# Substitutions in a nanobody designed against a stress-response A/B barrel protein

The target was a stress-response A/B barrel domain-containing protein from Bacteroidota.

Target sequence: MDTQTRREFISETGKATVMGGIGAFSSATWENQLAHKFIHHVYFWLKQPDSAADKQKLIAGLKKLASAKTIRMSHIGVPAATNRDVIDRSYAVSWLLVFDNAADQESYQNDPIHHQFIDDCSPLWQKVVVYDSVEPA

Starting nanobody, numbered sequentially rather than by an antibody scheme: QVQLQESGGGLVQPGGSLRLSCAASGSIISSAAVGWYRQAPGKQREPVAISRSDGSLRYAEPVKGRFTISRDNAQNKVYLQMNSLKPEDTAVYYCWLYDRENYEASWGQGTQVTVSS

Predicted starting complex, target first:
Amino acid sequence: MDTQTRREFISETGKATVMGGIGAFSSATWENQLAHKFIHHVYFWLKQPDSAADKQKLIAGLKKLASAKTIRMSHIGVPAATNRDVIDRSYAVSWLLVFDNAADQESYQNDPIHHQFIDDCSPLWQKVVVYDSVEPA
Amino acid sequence: QVQLQESGGGLVQPGGSLRLSCAASGSIISSAAVGWYRQAPGKQREPVAISRSDGSLRYAEPVKGRFTISRDNAQNKVYLQMNSLKPEDTAVYYCWLYDRENYEASWGQGTQVTVSS
Repeated sequence: MDTQTRREFISETGKATVMGGIGAFSSATWENQLAHKFIHHVYFWLKQPDSAADKQKLIAGLKKLASAKTIRMSHIGVPAATNRDVIDRSYAVSWLLVFDNAADQESYQNDPIHHQFIDDCSPLWQKVVVYDSVEPA
Repeated sequence: QVQLQESGGGLVQPGGSLRLSCAASGSIISSAAVGWYRQAPGKQREPVAISRSDGSLRYAEPVKGRFTISRDNAQNKVYLQMNSLKPEDTAVYYCWLYDRENYEASWGQGTQVTVSS
């Protein structure tokens, strides 16, 4: 009972297909939901790093922004409680987006919801760093 | 680096008018979103009027019909015509430029507008 239930959820949730595929059999190869995607990953530094109010306003703005039409997957993050020399914990909020392609990311930047986010929240940050990535050729 | 310099603020009576000006350097405004924000004492900075490079405009509800944003791309300037001013318009007004190519928002130092009898 427990093992079958875990297997079924893991098979459907751990590697959910982009097409919502039929997990016909549990021995199927893993489907990578990120295959052939465009990843847009943004890190924000606040003008007032210790302001809980500003941080929450930025997070609320990102929650609204998450409904933009071309977003396939999103994650709003804060620095994890990890501490090694290679870990940069200096940002306040991270914003990970997955798009089907570069054109969809461009469409996102022109979405009225994105314009609203910039208008309402750009006063909150002093620095933004963006990493755009695609699969290697 | 983008630099923004506001001018045209001052003291004015209720019902009066002011025109704010913002000169930009280090970036061409024709490809940018530009606008005006304001901050009253003890409040967060808020958008007032925004002009996007595609010609679209956005105004905050309290100023709609009274304020007009315009741009002069040839002179690299942004303006805010403020008519029928009210005491609640009292704030420091900031010029804003968003350069999507460089992922940067830039701000001026602000100009004070005071509406009082």

All structures and binding effects were computed, and none was measured.

## Trial 1: R52K, R58D, R100H, Y103F

Given R to K at position 52, R to D at 58, R to H at 100 and Y to F at 103, the variant was expected to fall far short of the starting design, which remained the reference. No reliable pose emerged. In the reference, binder R52 and R58 formed salt bridges with target D119, and R58 also with D120. Binder R100 bonded to target E106 and N110, while Y103 rested on target V130. Placing aspartate beside two target aspartates was plausibly repulsive, but no substitution was isolated.

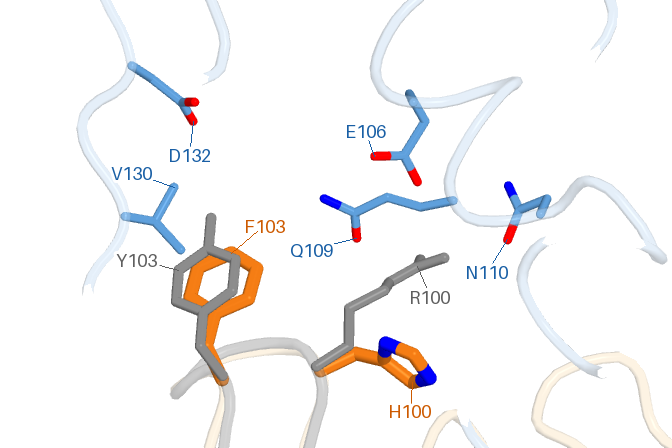
Binder H100 and F103, overlaid on the reference pose near target E106, N110 and V130, with old side chains gray, new ones orange and target residues blue. The close-ups each come from a single predicted structure, whose polar contacts are dashed; the text goes by what most predictions agree on, which may be fewer bonds.

## Trial 2: R52M, Y98N

With R to M at position 52 and Y to N at 98, predicted recognition of the target was much poorer. The complex could not be modelled confidently. Methionine could not reproduce the salt bridge to target D119, and asparagine offered less surface than the CDR3 tyrosine that had covered target I118. Either loss may have mattered.

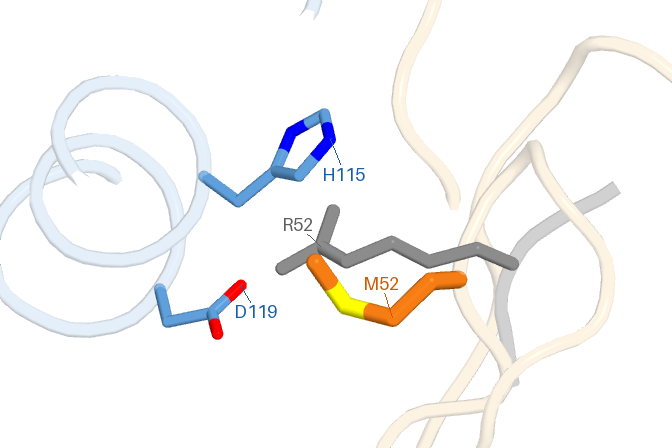
R to M at position 52, overlaid on the reference pose beside target H115 and D119.

## Trial 3: I50R, R58L, W96F, R100H

Edited by I to R at position 50, R to L at 58, W to F at 96 and R to H at 100, the binder was predicted to bind far less strongly. Its placement was uncertain. Binder I50 had lain against target D119, and W96 had contacted target I118 and hydrogen-bonded to S122. Phenylalanine lacked that donor, and the new arginine apparently did not compensate for the combined losses.

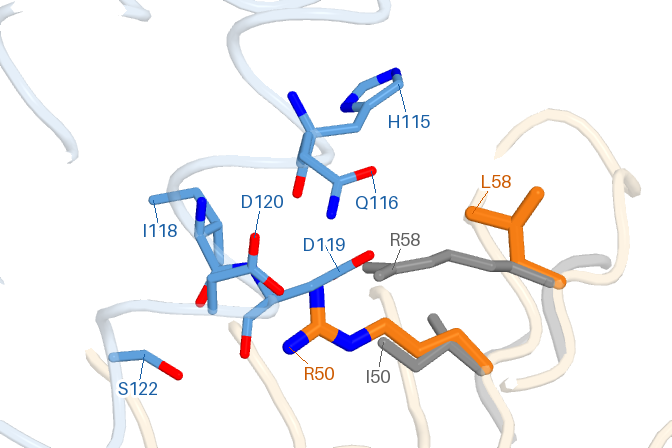
Binder R50 and L58, overlaid on the reference pose near target H115, D119 and D120.

## Trial 4: A105P

The form with A to P at position 105 performed far worse than the reference in the prediction. No dependable pose was found. This CDR3 alanine had only grazed target S122, so lost contact explained little. Proline may instead have distorted the loop's backbone.

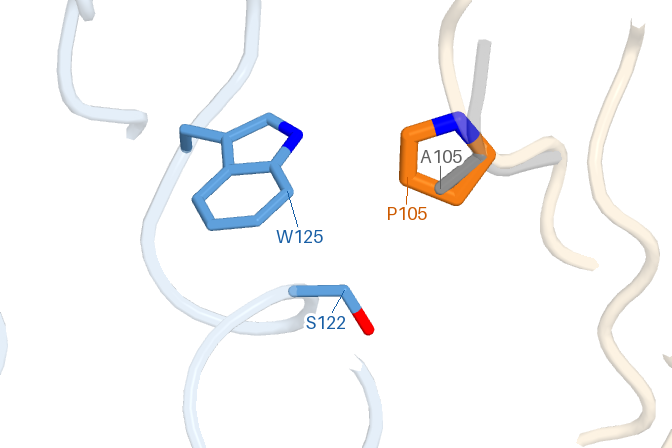
A to P at position 105, overlaid on the reference pose near target S122 and W125.

## Trial 5: R52S, A105Q

When R to S at position 52 and A to Q at 105 were introduced, predicted binding weakened sharply. The pose was unresolved. Serine was uncharged and probably too short to replace arginine against target H115 and D119. The effect of glutamine, near target S122, could not be separated from this.

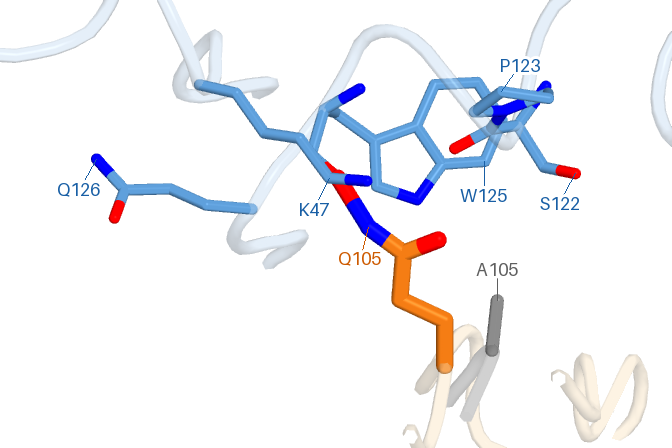
A to Q at position 105, with target S122, P123 and W125.

## Trial 6: I50H

I to H at position 50 was computed to be unfavorable for binding. A polar ring replaced the CDR2 isoleucine lying against target D119. Without a trustworthy pose, the contacts did not explain the decline.

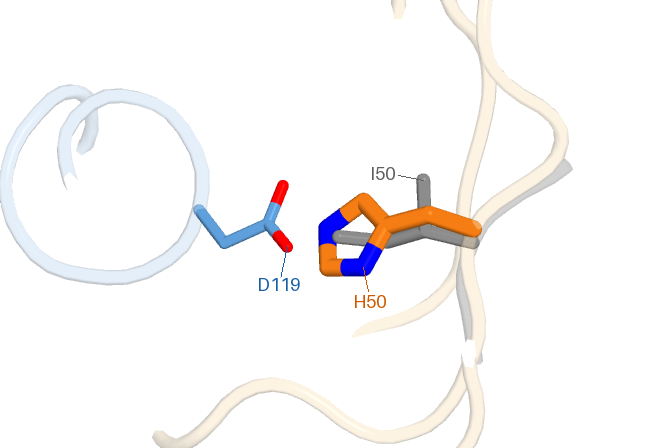
I to H at position 50, beside target D119.

## Trial 7: R58S

Given R to S at position 58, the variant was expected to fall short of the reference in binding. It yielded no convincing pose. The likely cause was removal of the positive charge that had paired with target D119 and D120.

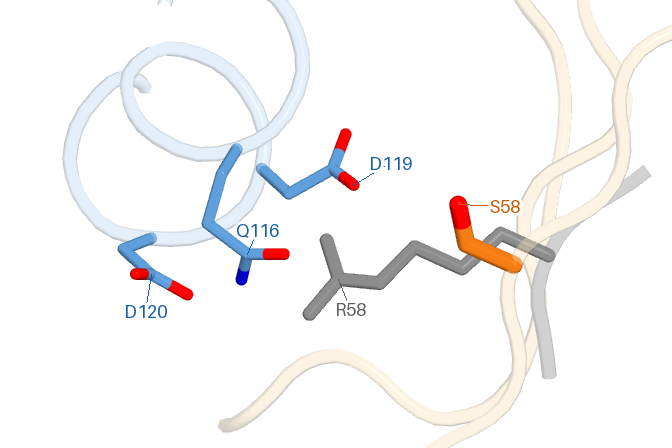
R to S at position 58, with target Q116, D119 and D120.

## Trial 8: A105N

With A to N at position 105, predicted recognition was essentially intact, and the reference was kept. Where alanine had scarcely reached target S122, asparagine packed against it and hydrogen-bonded to it, including its backbone. Binder D54 gained a bond to target H115, and Y98 gained contact with target S122 and W125. However, framework Y37 lost its packing on target D119, and Q44 its bond to target K57. The gains and losses may have cancelled.

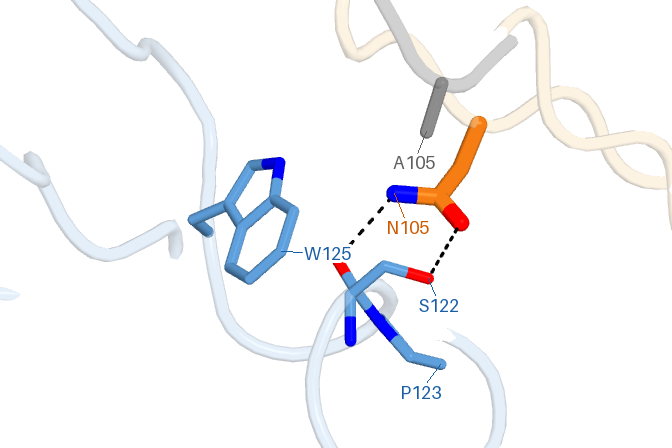
A to N at position 105, with target S122, P123 and W125.

## Trial 9: R58N

Edited by R to N at position 58, the binder was predicted to bind less strongly. Its position on the target was ill-defined. Like serine, asparagine could hydrogen-bond but not form salt bridges, suggesting that target D119 and D120 called for arginine's charge or reach.

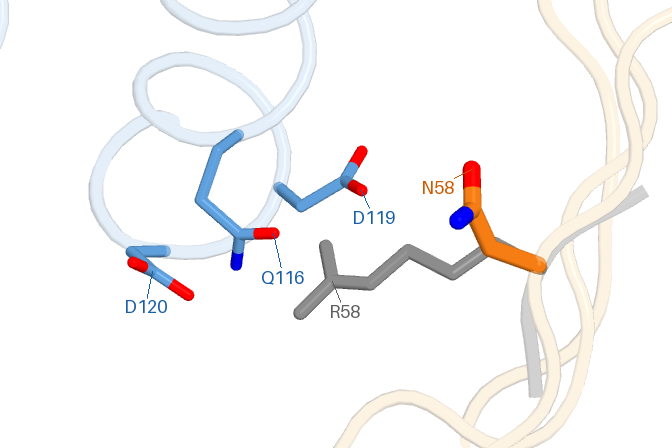
R to N at position 58, with target Q116, D119 and D120.

## Trial 10: R52S, Y103P

The form with R to S at position 52 and Y to P at 103 was predicted to perform much worse than the reference. No credible pose resulted. It lacked both a salt bridge partner for target D119 and the ring that had met target V130, and proline may also have constrained CDR3.

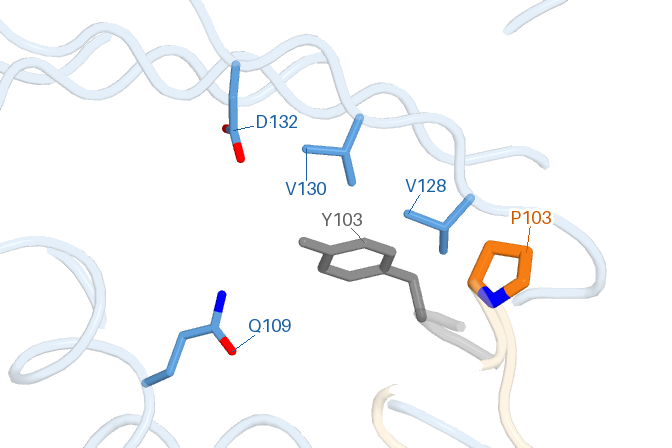
Y to P at position 103, overlaid on the reference pose near target V128 and V130.

## Trial 11: I50L, R52T, R58N, Y103I

When I to L at position 50, R to T at 52, R to N at 58 and Y to I at 103 were introduced, modelled binding weakened greatly. The pose was again uncertain. Positions 50 and 103 stayed hydrophobic, but both arginines facing target D119 were gone. Asparagine at 58 had been detrimental alone, and the other substitutions may have added to the loss.

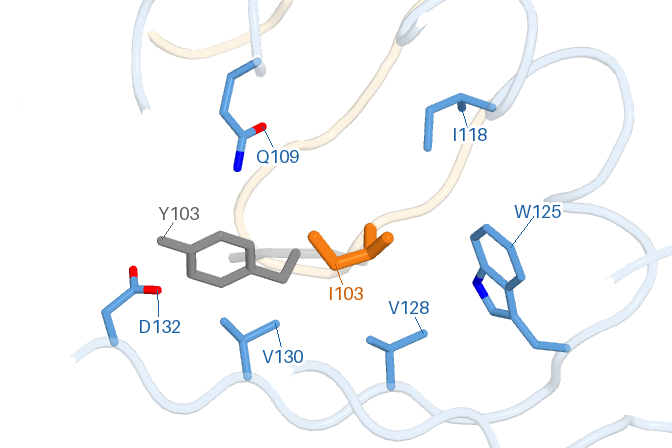
Y to I at position 103, with target W125, V128 and V130.

## Trial 12: W96K

W to K at position 96 was computed to be strongly unfavorable. The variant had no well-supported pose. Tryptophan had provided a broad ring against target I118 and a hydrogen bond to S122. A flexible, charged lysine probably suited this partly hydrophobic site poorly.

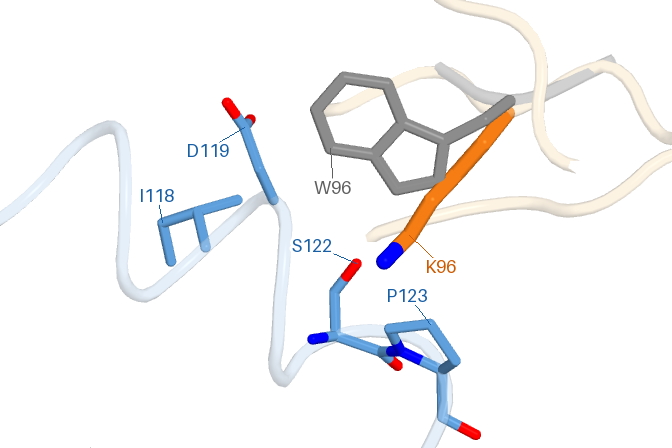
W to K at position 96, overlaid on the reference pose near target I118, S122 and P123.

## Trial 13: I50H, R52H

Given I to H at position 50 and R to H at 52, the variant was expected to surpass the reference in binding, and it became the new reference. Binder H50 retained the contact with target D119. Binder H52 still packed against target H115 but exchanged arginine's salt bridge for hydrogen bonds to both H115 and D119. Nearby, binder D54 bonded to target H115, and R58 gained contact with target H115 and Q116.

A salt bridge at 52 was therefore dispensable, perhaps because histidine's ring could bond to both partners. Since H50 alone had been unfavorable, the gain presumably came from H52 or from the pairing.

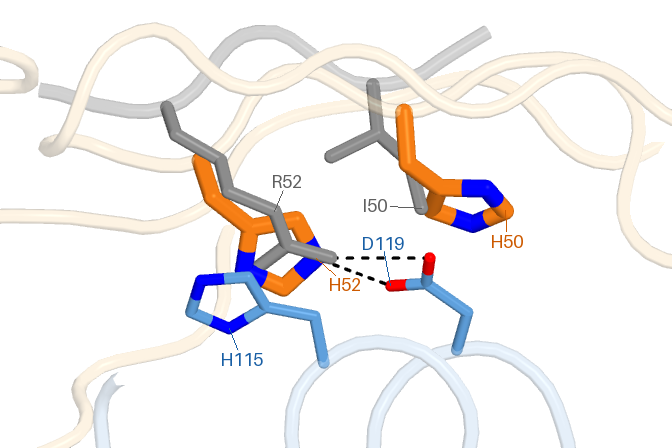
Binder H50 and H52, with target H115 and D119.

## Trial 14: I28T, W96Y, E104S, A105Q

With I to T at position 28, W to Y at 96, E to S at 104 and A to Q at 105, predicted recognition was better, and all four were carried forward. Positions 28 and 104 made no persistent target contact before or after. Tryptophan at 96 had rested on target I118, whereas tyrosine hydrogen-bonded to S122 and packed against P123, and binder H52 now met I118. Unlike alanine, binder Q105 reached the backbone of target S122 and W125 with hydrogen bonds and lay against S122 and P123. These contacts pointed to positions 96 and 105, although neither was isolated.

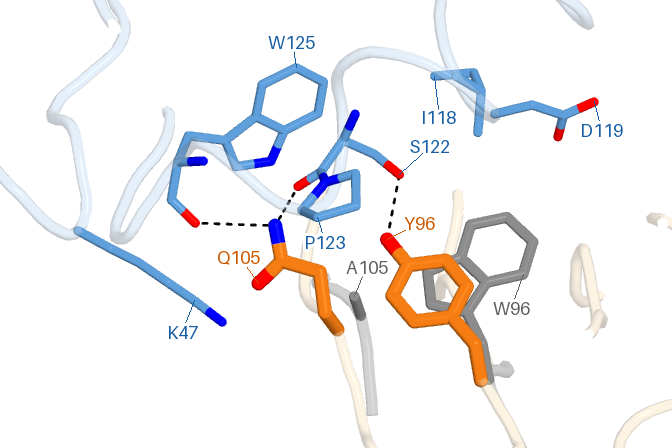
Binder Y96 and Q105, with target I118, S122, P123 and W125.

## Trial 15: T28I, H50I, H52R, Q105A

Edited by T to I at position 28, H to I at 50, H to R at 52 and Q to A at 105, the binder was predicted to bind far less strongly, so the reference stood. Binder I28 made no lasting contact, and I50 still touched target D119. Binder R52 restored its salt bridge but lost histidine's hydrogen bonds to target H115 and D119 and its contact with I118. Alanine at 105 gave up the bonds to the target backbone, and binder Y96 lost contact with target P123. A regained salt bridge from binder R58 to target D120 was evidently insufficient, suggesting that the hydrogen bonds and packing together mattered more.

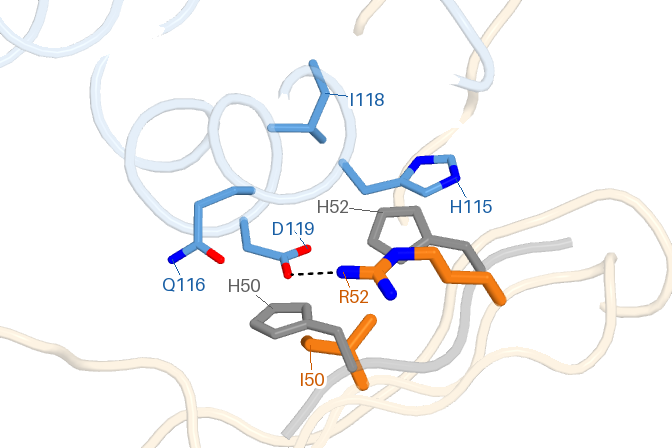
Binder I50 and R52, with target H115, I118 and D119.

## Trial 16: Y98F

The form with Y to F at position 98 performed better than the reference in the prediction and replaced it. Both rings packed against target I118, S122 and W125. Tyrosine's hydroxyl had formed no hydrogen bond to the target, so removing it may have suited this largely nonpolar patch. Binder Y103 also left target V130, bonded to H114 and contacted I118, which may have contributed.

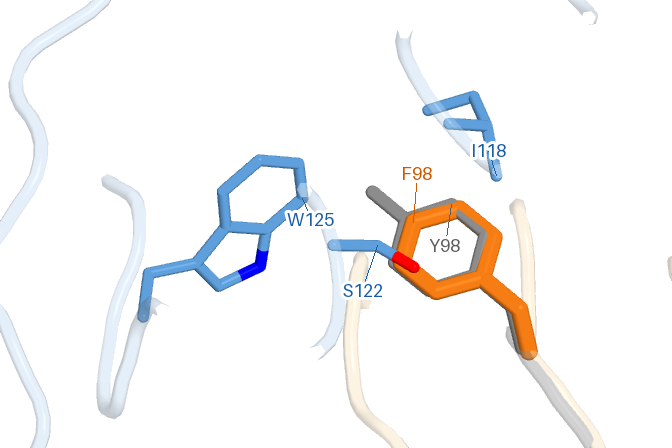
Y to F at position 98, with target I118, S122 and W125.

## What the predictions favored

The best design came from trial 16, with a confidently modelled interface and far better predicted binding than the start. It carried T28, H50, H52, Y96, F98, S104 and Q105.

Final sequence: QVQLQESGGGLVQPGGSLRLSCAASGSTISSAAVGWYRQAPGKQREPVAHSHSDGSLRYAEPVKGRFTISRDNAQNKVYLQMNSLKPEDTAVYYCYLFDRENYSQSWGQGTQVTVSS

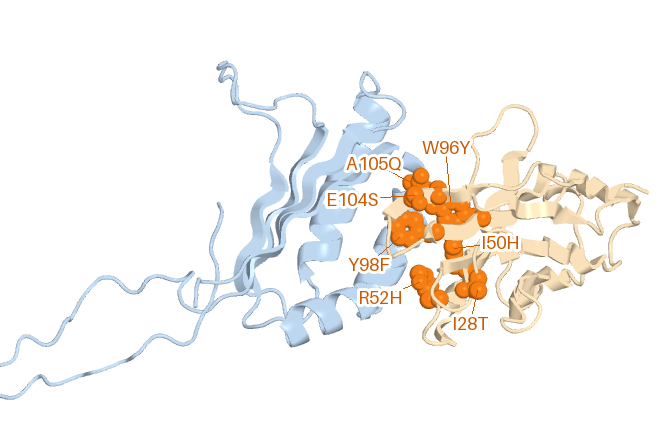
The final complex, with the target pale blue, the binder pale orange and side chains differing from the start as orange spheres.

The predictions favored polar CDR2 residues against the target's helical stretch from H115 to D119: histidines together at binder positions 50 and 52, D54 bonding to target H115, and a long, positive arginine at 58 pairing with target D119.

Around target I118, S122, P123 and W125, they favored aromatic residues in CDR3: a hydrogen-bonding ring at 96, a nonpolar ring at 98 and tyrosine at 103. Glutamine at 105 bonded to the target backbone, as did R100 and framework Y37, while framework W107 packed against target P123.

They disfavored short neutral residues at 58, lysine at 96, proline at 105 and histidine at 50 alongside R52. Variants with K, M, S or T at 52 also fared poorly, although each carried other substitutions.